Engineer: The target is CTP pyrophosphohydrolase from Enterobacteriaceae, possibly one domain of it. An antibody Fv faces a site made of helices, strands and loops.

The target sequence is MLIHMLKKIDVVAAIIEKDGKILLAQRPAHADQAGMWEFAGGKVEAGESQPQALVRELQEELGITATPGVYVASHQREISGRIIHLYAWHVPGFSGELTAHYHSALVWCTPQAALDYTLAPADIPLLEAFMALRAARPADSC

The starting Fv is VH: QVQLQESGPGLVAPSQSLSITCTVSGFSLTGSEVNWVRQPPGKGLEWLGMIDQIGGTAYNSALKSRLSISKDNSKSQVFLKMNSLHTDDTARYYCARKAGLSGFYWGQGTTLTVSS VL: DIVLTQSPASLSASVGETVTITCRASGNIENMVAWYQQKQGKSPQLLVYYASRLEDGVPSRFSGSGSGTQYSLKINSLQPEDFGSYYCQHLFNLALTFGGGTKLEIK

A model of the two together, with the target as the first chain:
Amino acid sequence: MLIHMLKKIDVVAAIIEKDGKILLAQRPAHADQAGMWEFAGGKVEAGESQPQALVRELQEELGITATPGVYVASHQREISGRIIHLYAWHVPGFSGELTAHYHSALVWCTPQAALDYTLAPADIPLLEAFMALRAARPADSC
Amino acid sequence: QVQLQESGPGLVAPSQSLSITCTVSGFSLTGSEVNWVRQPPGKGLEWLGMIDQIGGTAYNSALKSRLSISKDNSKSQVFLKMNSLHTDDTARYYCARKAGLSGFYWGQGTTLTVSS
Amino acid sequence: DIVLTQSPASLSASVGETVTITCRASGNIENMVAWYQQKQGKSPQLLVYYASRLEDGVPSRFSGSGSGTQYSLKINSLQPEDFGSYYCQHLFNLALTFGGGTKLEIK
């Protein structure tokens, strides 16, 4: 019996940006880590690229048509006997009306202010990597 | 500078209700969550509950039926209410700001004695 | 709810000694650990957050370490002002809990 073999699951997360703010979505009362804040996203399905999965998940959860940007960071965690490989993508633009189809609340905040929310632990390194990318620039004043 | 100051009744009879006010300064209640913690004399710390940036609350499951947390953002005040007090609710009650990854920044605490 | 088991419950040490306090979680808390010092009659003060990050203004003789379910606070070269109680706390989810505390007394 091949039980307890660790499955690797690819998950995408969207750092959606508008006017210098990013979107946090609150996990609903019935979910794991209920009430904690996260970047919206979900599992990559068979035959999808990560950008394709991101666009599909954001349509399903938020009702928007997203424009995926650059890859930000990834990491993996062992959760409930599975390896979750989480990939964060910047989403610089979207169309449609933002609607919380899954999450209990949505907030826009600066990346710095997002650290003051009770983030799901897996999203913390993604936020910090995004902030590091925004802070990084060539020595343009030398 | 961040400051939190608790204010409460000091002494309350059993079966009555507790109301404690936390007045904050140096941060906005729309930007940070506030947590309540108590400490019985000579004992450890017990988390009671929290109110987040958008008014969402969570409570210690063992005490949930007796607790209510609310706030007034414009007055920079957070309120803890506890019904049906027992003598073992005697404790120092703290409010604390949770900021980012940093854990809690605590008020001075206020002592509640539940005694007839 | 995640249970934090803190040890030892009490500890006697001399000025200049190095001590280590441990905190074991009932499940993986992914470095979501804070450590507090509480002196008699005072409120707790943050020492370490995110398992190993030192709070501004805290002396460098304090350090945190660990991962998964096992975490530690180390105090090198104890000073007279370091005596008091120490608590670990997890921030892994909204049902926060504290360790039972460690009372550090001067020998």
């Amino acid at each position: 019996m091949l039980i307890h073999m660790l499955k690797k699951i690819d998950v995408v997360a969207a750092i959606i940006e508008k006017d210098g703010k990013i979107l946090l979505a609150q996990r609903p009362a019935h979910a794991d880590q209920a009430g904690m804040w996260e970047f919206a996203g979900g599992k990559v399905e068979a035959g999808e690229s990560q950008p394709q999965a991101l666009v599909r998940e954001l349509q399903e959860e938020l009702g928007i048509t997203a424009t995926p940007g650059v890859y930000v960071a990834s990491h993996q965690r062992e959760i409930s006997g599975r390896i979750i490989h989480l990939y964060a993508w910047h989403v610089p633009g979207f169309s449609g009306e933002l609607t919380a189809h899954y999450h209990s609340a949505l907030v826009w905040c600066t990346p710095q202010a997002a650290l003051d929310y009770t983030l799901a632990p897996a999203d913390i390194p993604l936020l910090e990597a995004f902030m590091a990318l925004r802070a990084a620039r060539p020595a343009d004043s030398c | 500078q961040v400051q939190l100051q608790e204010s409460g009744p000091g002494l309350v009879a059993p079966s009555q209700s507790l109301s404690i006010t936390c007045t904050v300064s140096g941060f906005s209640l729309t930007g940070s969550e506030v947590n309540w913690v108590r400490q019985p004399p000579g004992k450890g710390l017990e988390w009671l509950g929290m109110i987040d940036q958008i008014g969402g609350t969570a409570y210690n499951s063992a005490l949930k039926s007796r607790l209510s947390i609310s706030k007034d953002n414009s007055k920079s005040q957070v309120f803890l209410k506890m019904n049906s007090l027992h003598t073992d609710d005697t404790a120092r009650y703290y409010c604390a700001r949770k900021a980012g990854l940093s854990g809690f920044y605590w008020g001075q605490g206020t002592t509640l004695t539940v005694s007839s | 709810d995640i249970v934090l088991t803190q040890s030892p419950a009490s500890l006697s040490a001399s000025v200049g000694e190095t001590v280590t306090i441990t905190c074991r979680a009932s499940g993986n808390i992914e470095n979501m650990v804070a450590w507090y010092q509480q002196k008699q009659g005072k409120s707790p003060q943050l020492l370490v957050y995110y398992a190993s990050r030192l709070e501004d203004g805290v002396p460098s003789r304090f350090s945190g370490s660990g991962s998964g379910t096992q975490y530690s606070l180390k105090i090198n070269s104890l000073q007279p002002e370091d005596f008091g109680s120490y608590y670990c706390q997890h921030l892994f989810n909204l049902a926060l809990t504290f360790g039972g505390g460690t009372k550090l007394e001067i020998k």

Analyst: Structures and binding effects here are all computed, not measured. HC and LC mark the antibody's heavy and light chains, each numbered sequentially; other residues are the target's.

Engineer: HC Asp52 grazes Gln26 and Trp37, while LC Arg53 forms a salt bridge with Glu128. What does HC D52F with LC R53F do?

Analyst: It is predicted to be severely damaging. HC Phe52 packs against Gln26, but LC Phe53 finds no steady partner, and LC Glu30 loses its packing on Arg77 and Pro121. The missing salt bridge may contribute.

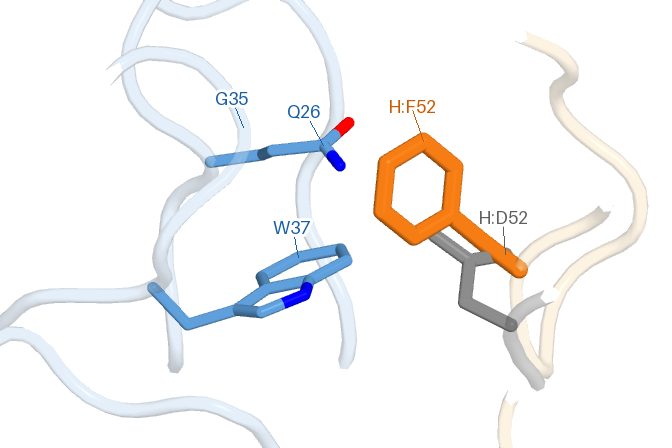
HC D52F near Gln26, Gly35 and Trp37, with the old side chain gray, the new one orange and target residues blue. Only one of the repeated predictions is pictured each time, with dashes for its possible hydrogen bonds; the text goes by what most predictions agree on, which may be fewer bonds.

Engineer: What about HC K98L with LC E30Q? HC Lys98 brushes Asp116, Tyr117 and Thr118; LC Glu30 pairs with Arg77 and packs against it and Pro121.

Analyst: Expect that to hurt badly. The Fv has no reliable predicted placement. Both mutations remove a charge, and glutamine cannot form the Arg77 salt bridge, but either could be responsible.

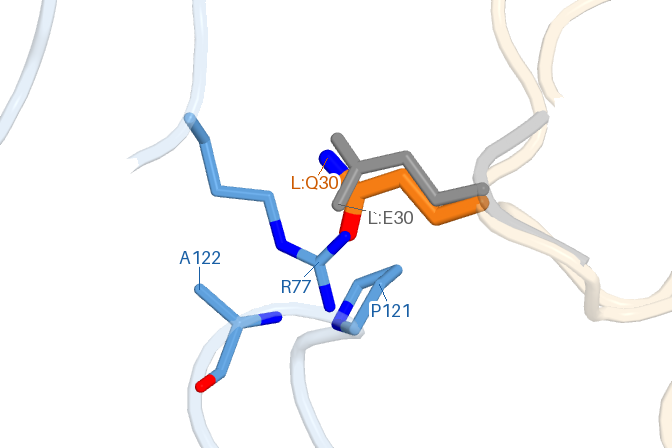
LC E30Q, overlaid on the baseline pose, near Arg77, Pro121 and Ala122.

Engineer: LC Tyr50 rests on Ile124, and LC Asn93 skims Met36. How does LC Y50H/N93D fare?

Analyst: It is predicted to be very damaging, leaving the docking uncertain. The smaller, more polar histidine may cover Ile124 poorly.

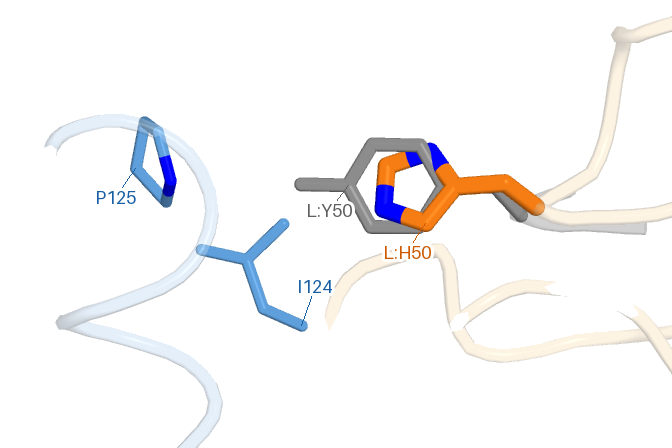
LC Y50H beside Ile124 and Pro125.

Engineer: HC K98H/L101D changes that lysine near Asp116 and the leucine lying against Ile124. What happens?

Analyst: The pair is expected to hurt greatly, and no dependable pose emerges. Putting a carboxylate against hydrophobic Ile124 is a plausible cost.

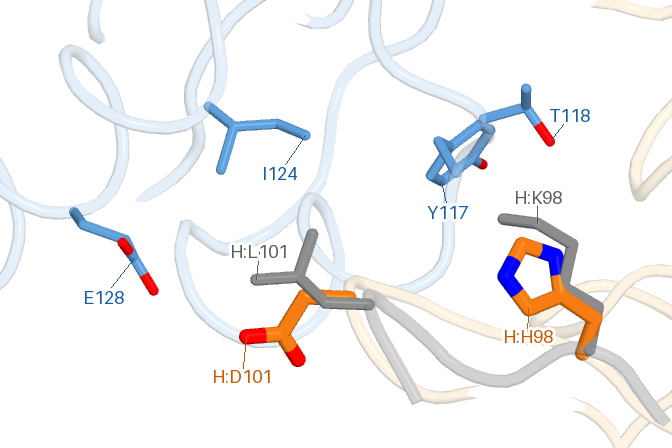
HC K98H/L101D, overlaid on the baseline pose, with Tyr117, Thr118, Ile124 and Glu128.

Engineer: And HC G31R with LC N93D, where the originals only graze Asp116 and Met36, respectively?

Analyst: That is predicted to be damaging. HC Arg31 just reaches Ala113 and Asp116, and LC Asp93 still skims Met36. These faint contacts do not explain the decline.

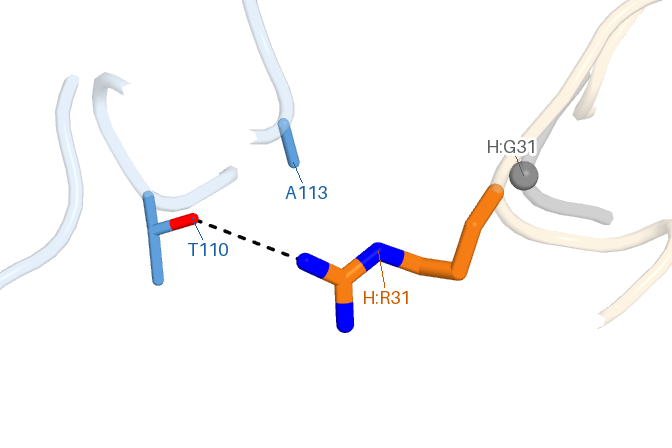
HC G31R near Thr110 and Ala113.

Engineer: HC K98T with LC L94I alters the lysine beside Asp116 and a leucine packed on Gly35 and Thr118. What is the result?

Analyst: A large predicted loss, with no trustworthy placement. Leucine, histidine and threonine at HC 98 all accompany this outcome, so lysine may matter despite its light contacts, though it never changes alone.

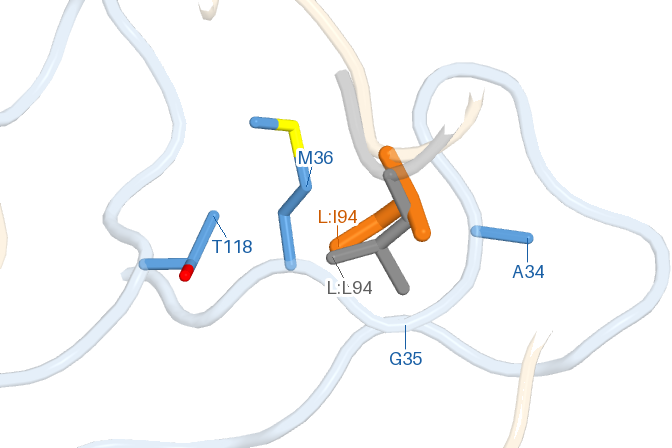
LC L94I among Ala34, Gly35, Met36 and Thr118.

Engineer: How about LC R53V/F92Y, at the Glu128 salt bridge and the ring against Pro121?

Analyst: It is expected to hurt substantially. LC Tyr92 stays on Pro121, but LC Val53 has no stable contact, and packing by LC Glu30 and LC Tyr50 disappears. Losing the charge pair is again a suspect.

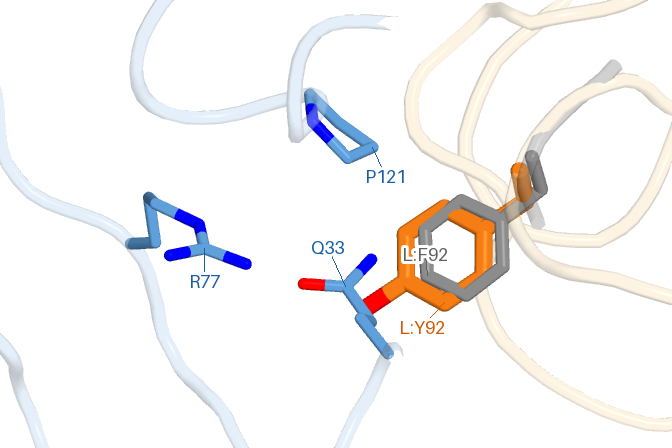
LC F92Y with Gln33, Arg77 and Pro121.

Engineer: LC F92L/L94F swaps the ring on Pro121 with the leucine on Gly35 and Thr118. How does that go?

Analyst: The swap is predicted to be damaging. LC Leu92 keeps Pro121, while LC Phe94 holds Gly35 but loses Thr118. HC Arg97 gains a salt bridge to Asp116, and LC Glu30 stops packing on Arg77. The original shapes probably fit better.

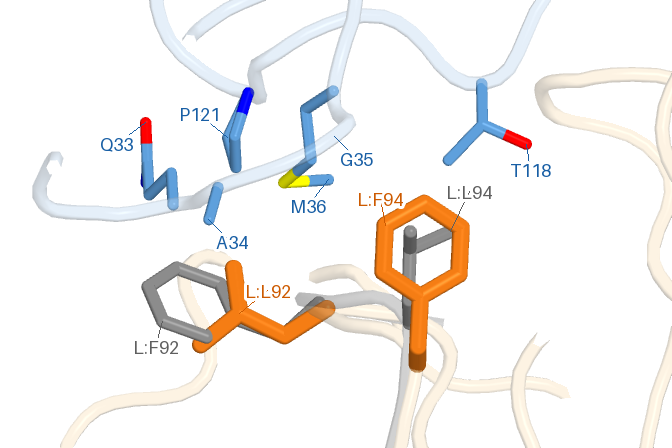
LC F92L/L94F with Gln33, Ala34, Gly35, Met36, Thr118 and Pro121.

Engineer: HC Ala99 lightly contacts Asp116, and LC Glu30 bridges to Arg77. What of HC A99H with LC E30H?

Analyst: The prediction is severely damaging, with the pose unresolved. Histidine may crowd HC 99, and it cannot supply a negative charge opposite Arg77.

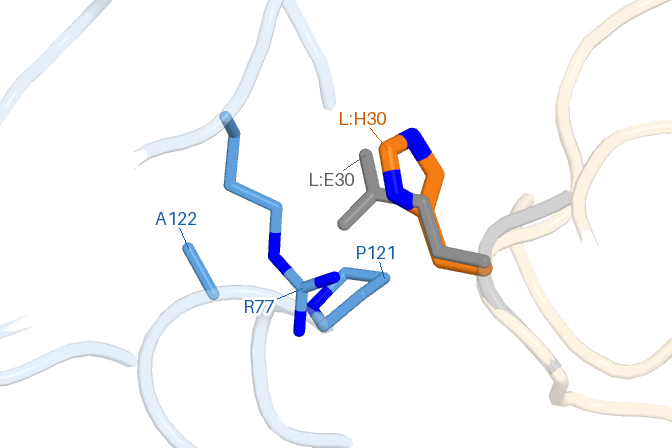
LC E30H, overlaid on the baseline pose, near Arg77, Pro121 and Ala122.

Engineer: HC Gly56 has no steady contact, and LC Phe92 sits on Pro121. What does HC G56T with LC F92Y give?

Analyst: It is predicted to be advantageous and becomes the baseline. HC Thr56 packs against Gln26 and hydrogen-bonds to it. LC Tyr92 keeps Pro121 and adds a hydrogen bond to Gln33 involving backbone. LC Leu94 gains Met36, though LC Glu30 loses its Arg77 packing. The added polar contacts probably help, but neither mutation is isolated.

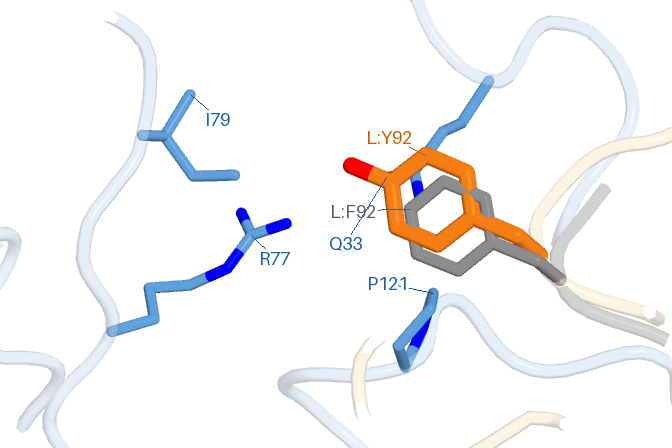
LC F92Y with Gln33, Arg77, Ile79 and Pro121.

Engineer: Now HC Asp52 hydrogen-bonds to Gln26 and Trp37, and LC Leu94 packs on Gly35 and Met36. What about HC D52Y with LC L94I?

Analyst: That is expected to hurt. HC Tyr52 only brushes Gln26 and Gly35, and LC Ile94 only Ala34. HC Thr56 loses its Gln26 hydrogen bond, although HC Lys98 gains one to Thr118. A bulky ring may disrupt the polar network, and isoleucine's branching may fit this spot less well.

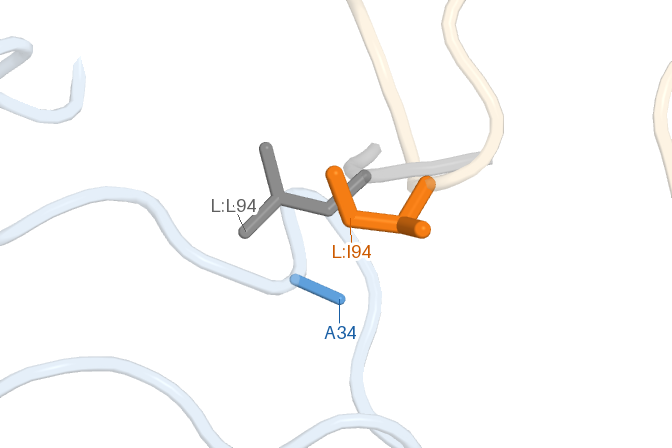
LC L94I near Ala34, with the old binder overlaid on the new pose.

Engineer: HC Ser32 lacks a steady partner, while HC Ile54 lies on Trp37. How does HC S32Y/I54V compare?

Analyst: It is expected to help, and both mutations join the baseline. HC Tyr32 packs against Asp116, and the smaller HC Val54 retains Trp37. The ring's extra reach may explain the gain, though valine could contribute.

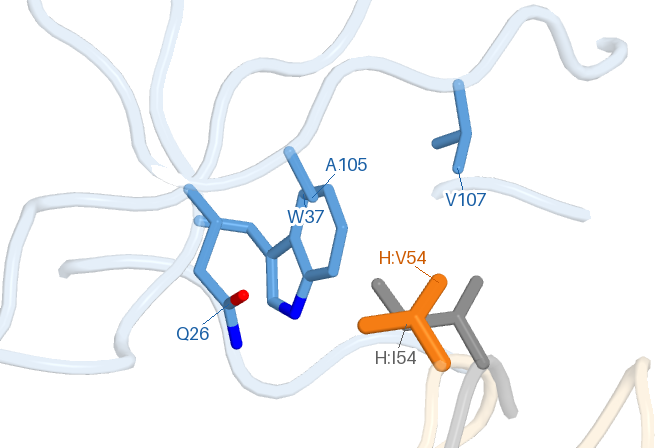
HC I54V with Gln26, Trp37, Ala105 and Val107.

Engineer: LC Glu30 contacts Arg77 and Pro121, while LC Asn31 holds nothing steadily. And LC E30D/N31G?

Analyst: It is predicted to be tolerated, with no clear change, so the baseline stays. LC Asp30 only grazes Pro121, and LC Gly31 has no steady partner. The Arg77 salt bridge goes, as do LC Tyr92's hydrogen bond to Arg77 and LC Tyr50's packing on Ile124. That bridge thus seems dispensable here, though keeping a negative charge may matter.

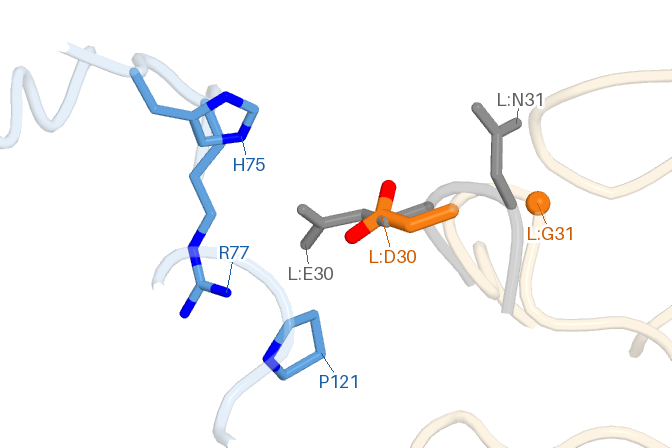
LC E30D/N31G near His75, Arg77 and Pro121.

Engineer: HC Leu101 covers Leu115 and Ile124, and LC Arg53 pairs with Glu128. What does HC L101P with LC R53Y do?

Analyst: It is predicted to be highly damaging. HC Pro101 scarcely reaches either partner, LC Tyr53 makes no lasting contact, and LC Tyr50 leaves Ile124. Reduced hydrophobic cover and the lost salt bridge probably both count.

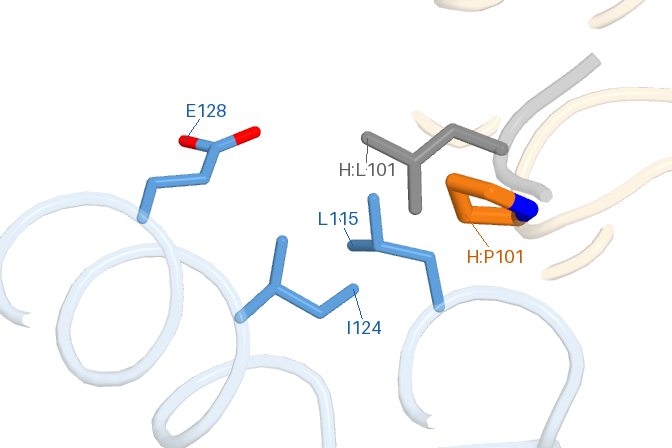
HC L101P with Leu115, Ile124 and Glu128.

Engineer: Which design is best overall?

Analyst: HC S32Y/I54V/G56T with LC F92Y, which has a confidently modelled interface and is predicted to be far better than the start.

Its sequence is VH: QVQLQESGPGLVAPSQSLSITCTVSGFSLTGYEVNWVRQPPGKGLEWLGMIDQVGTTAYNSALKSRLSISKDNSKSQVFLKMNSLHTDDTARYYCARKAGLSGFYWGQGTTLTVSS VL: DIVLTQSPASLSASVGETVTITCRASGNIENMVAWYQQKQGKSPQLLVYYASRLEDGVPSRFSGSGSGTQYSLKINSLQPEDFGSYYCQHLYNLALTFGGGTKLEIK

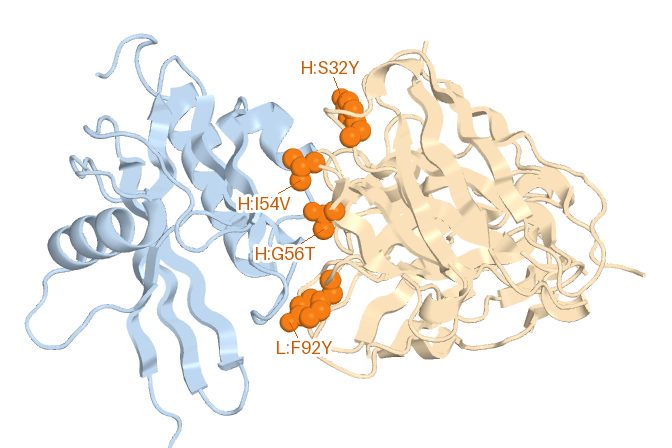
The final complex, with the target pale blue, the binder pale orange and the changed side chains as orange spheres.

Engineer: What does this target want from a binder?

Analyst: The predictions favor hydrophobic cover over Leu115, Pro121 and Ile124, supplied by HC Leu101 and LC Met32, Tyr50 and Tyr92. They also favor LC Leu94 against Gly35, Met36 and Thr118, an aliphatic HC 54 on Trp37, and HC Tyr32 on Asp116.

Small polar HC Asp52 and Thr56 suit Gln26, while HC Glu33 hydrogen-bonds to Thr118, and HC Gln53 and Gly100 to Asp116. Keep LC Arg53 opposite Glu128, an acid at LC 30 and lysine at HC 98. Avoid rings at HC 52, aspartate or proline at HC 101, and isoleucine or phenylalanine at LC 94. Since the mutations all come in pairs, each single-position preference remains an inference.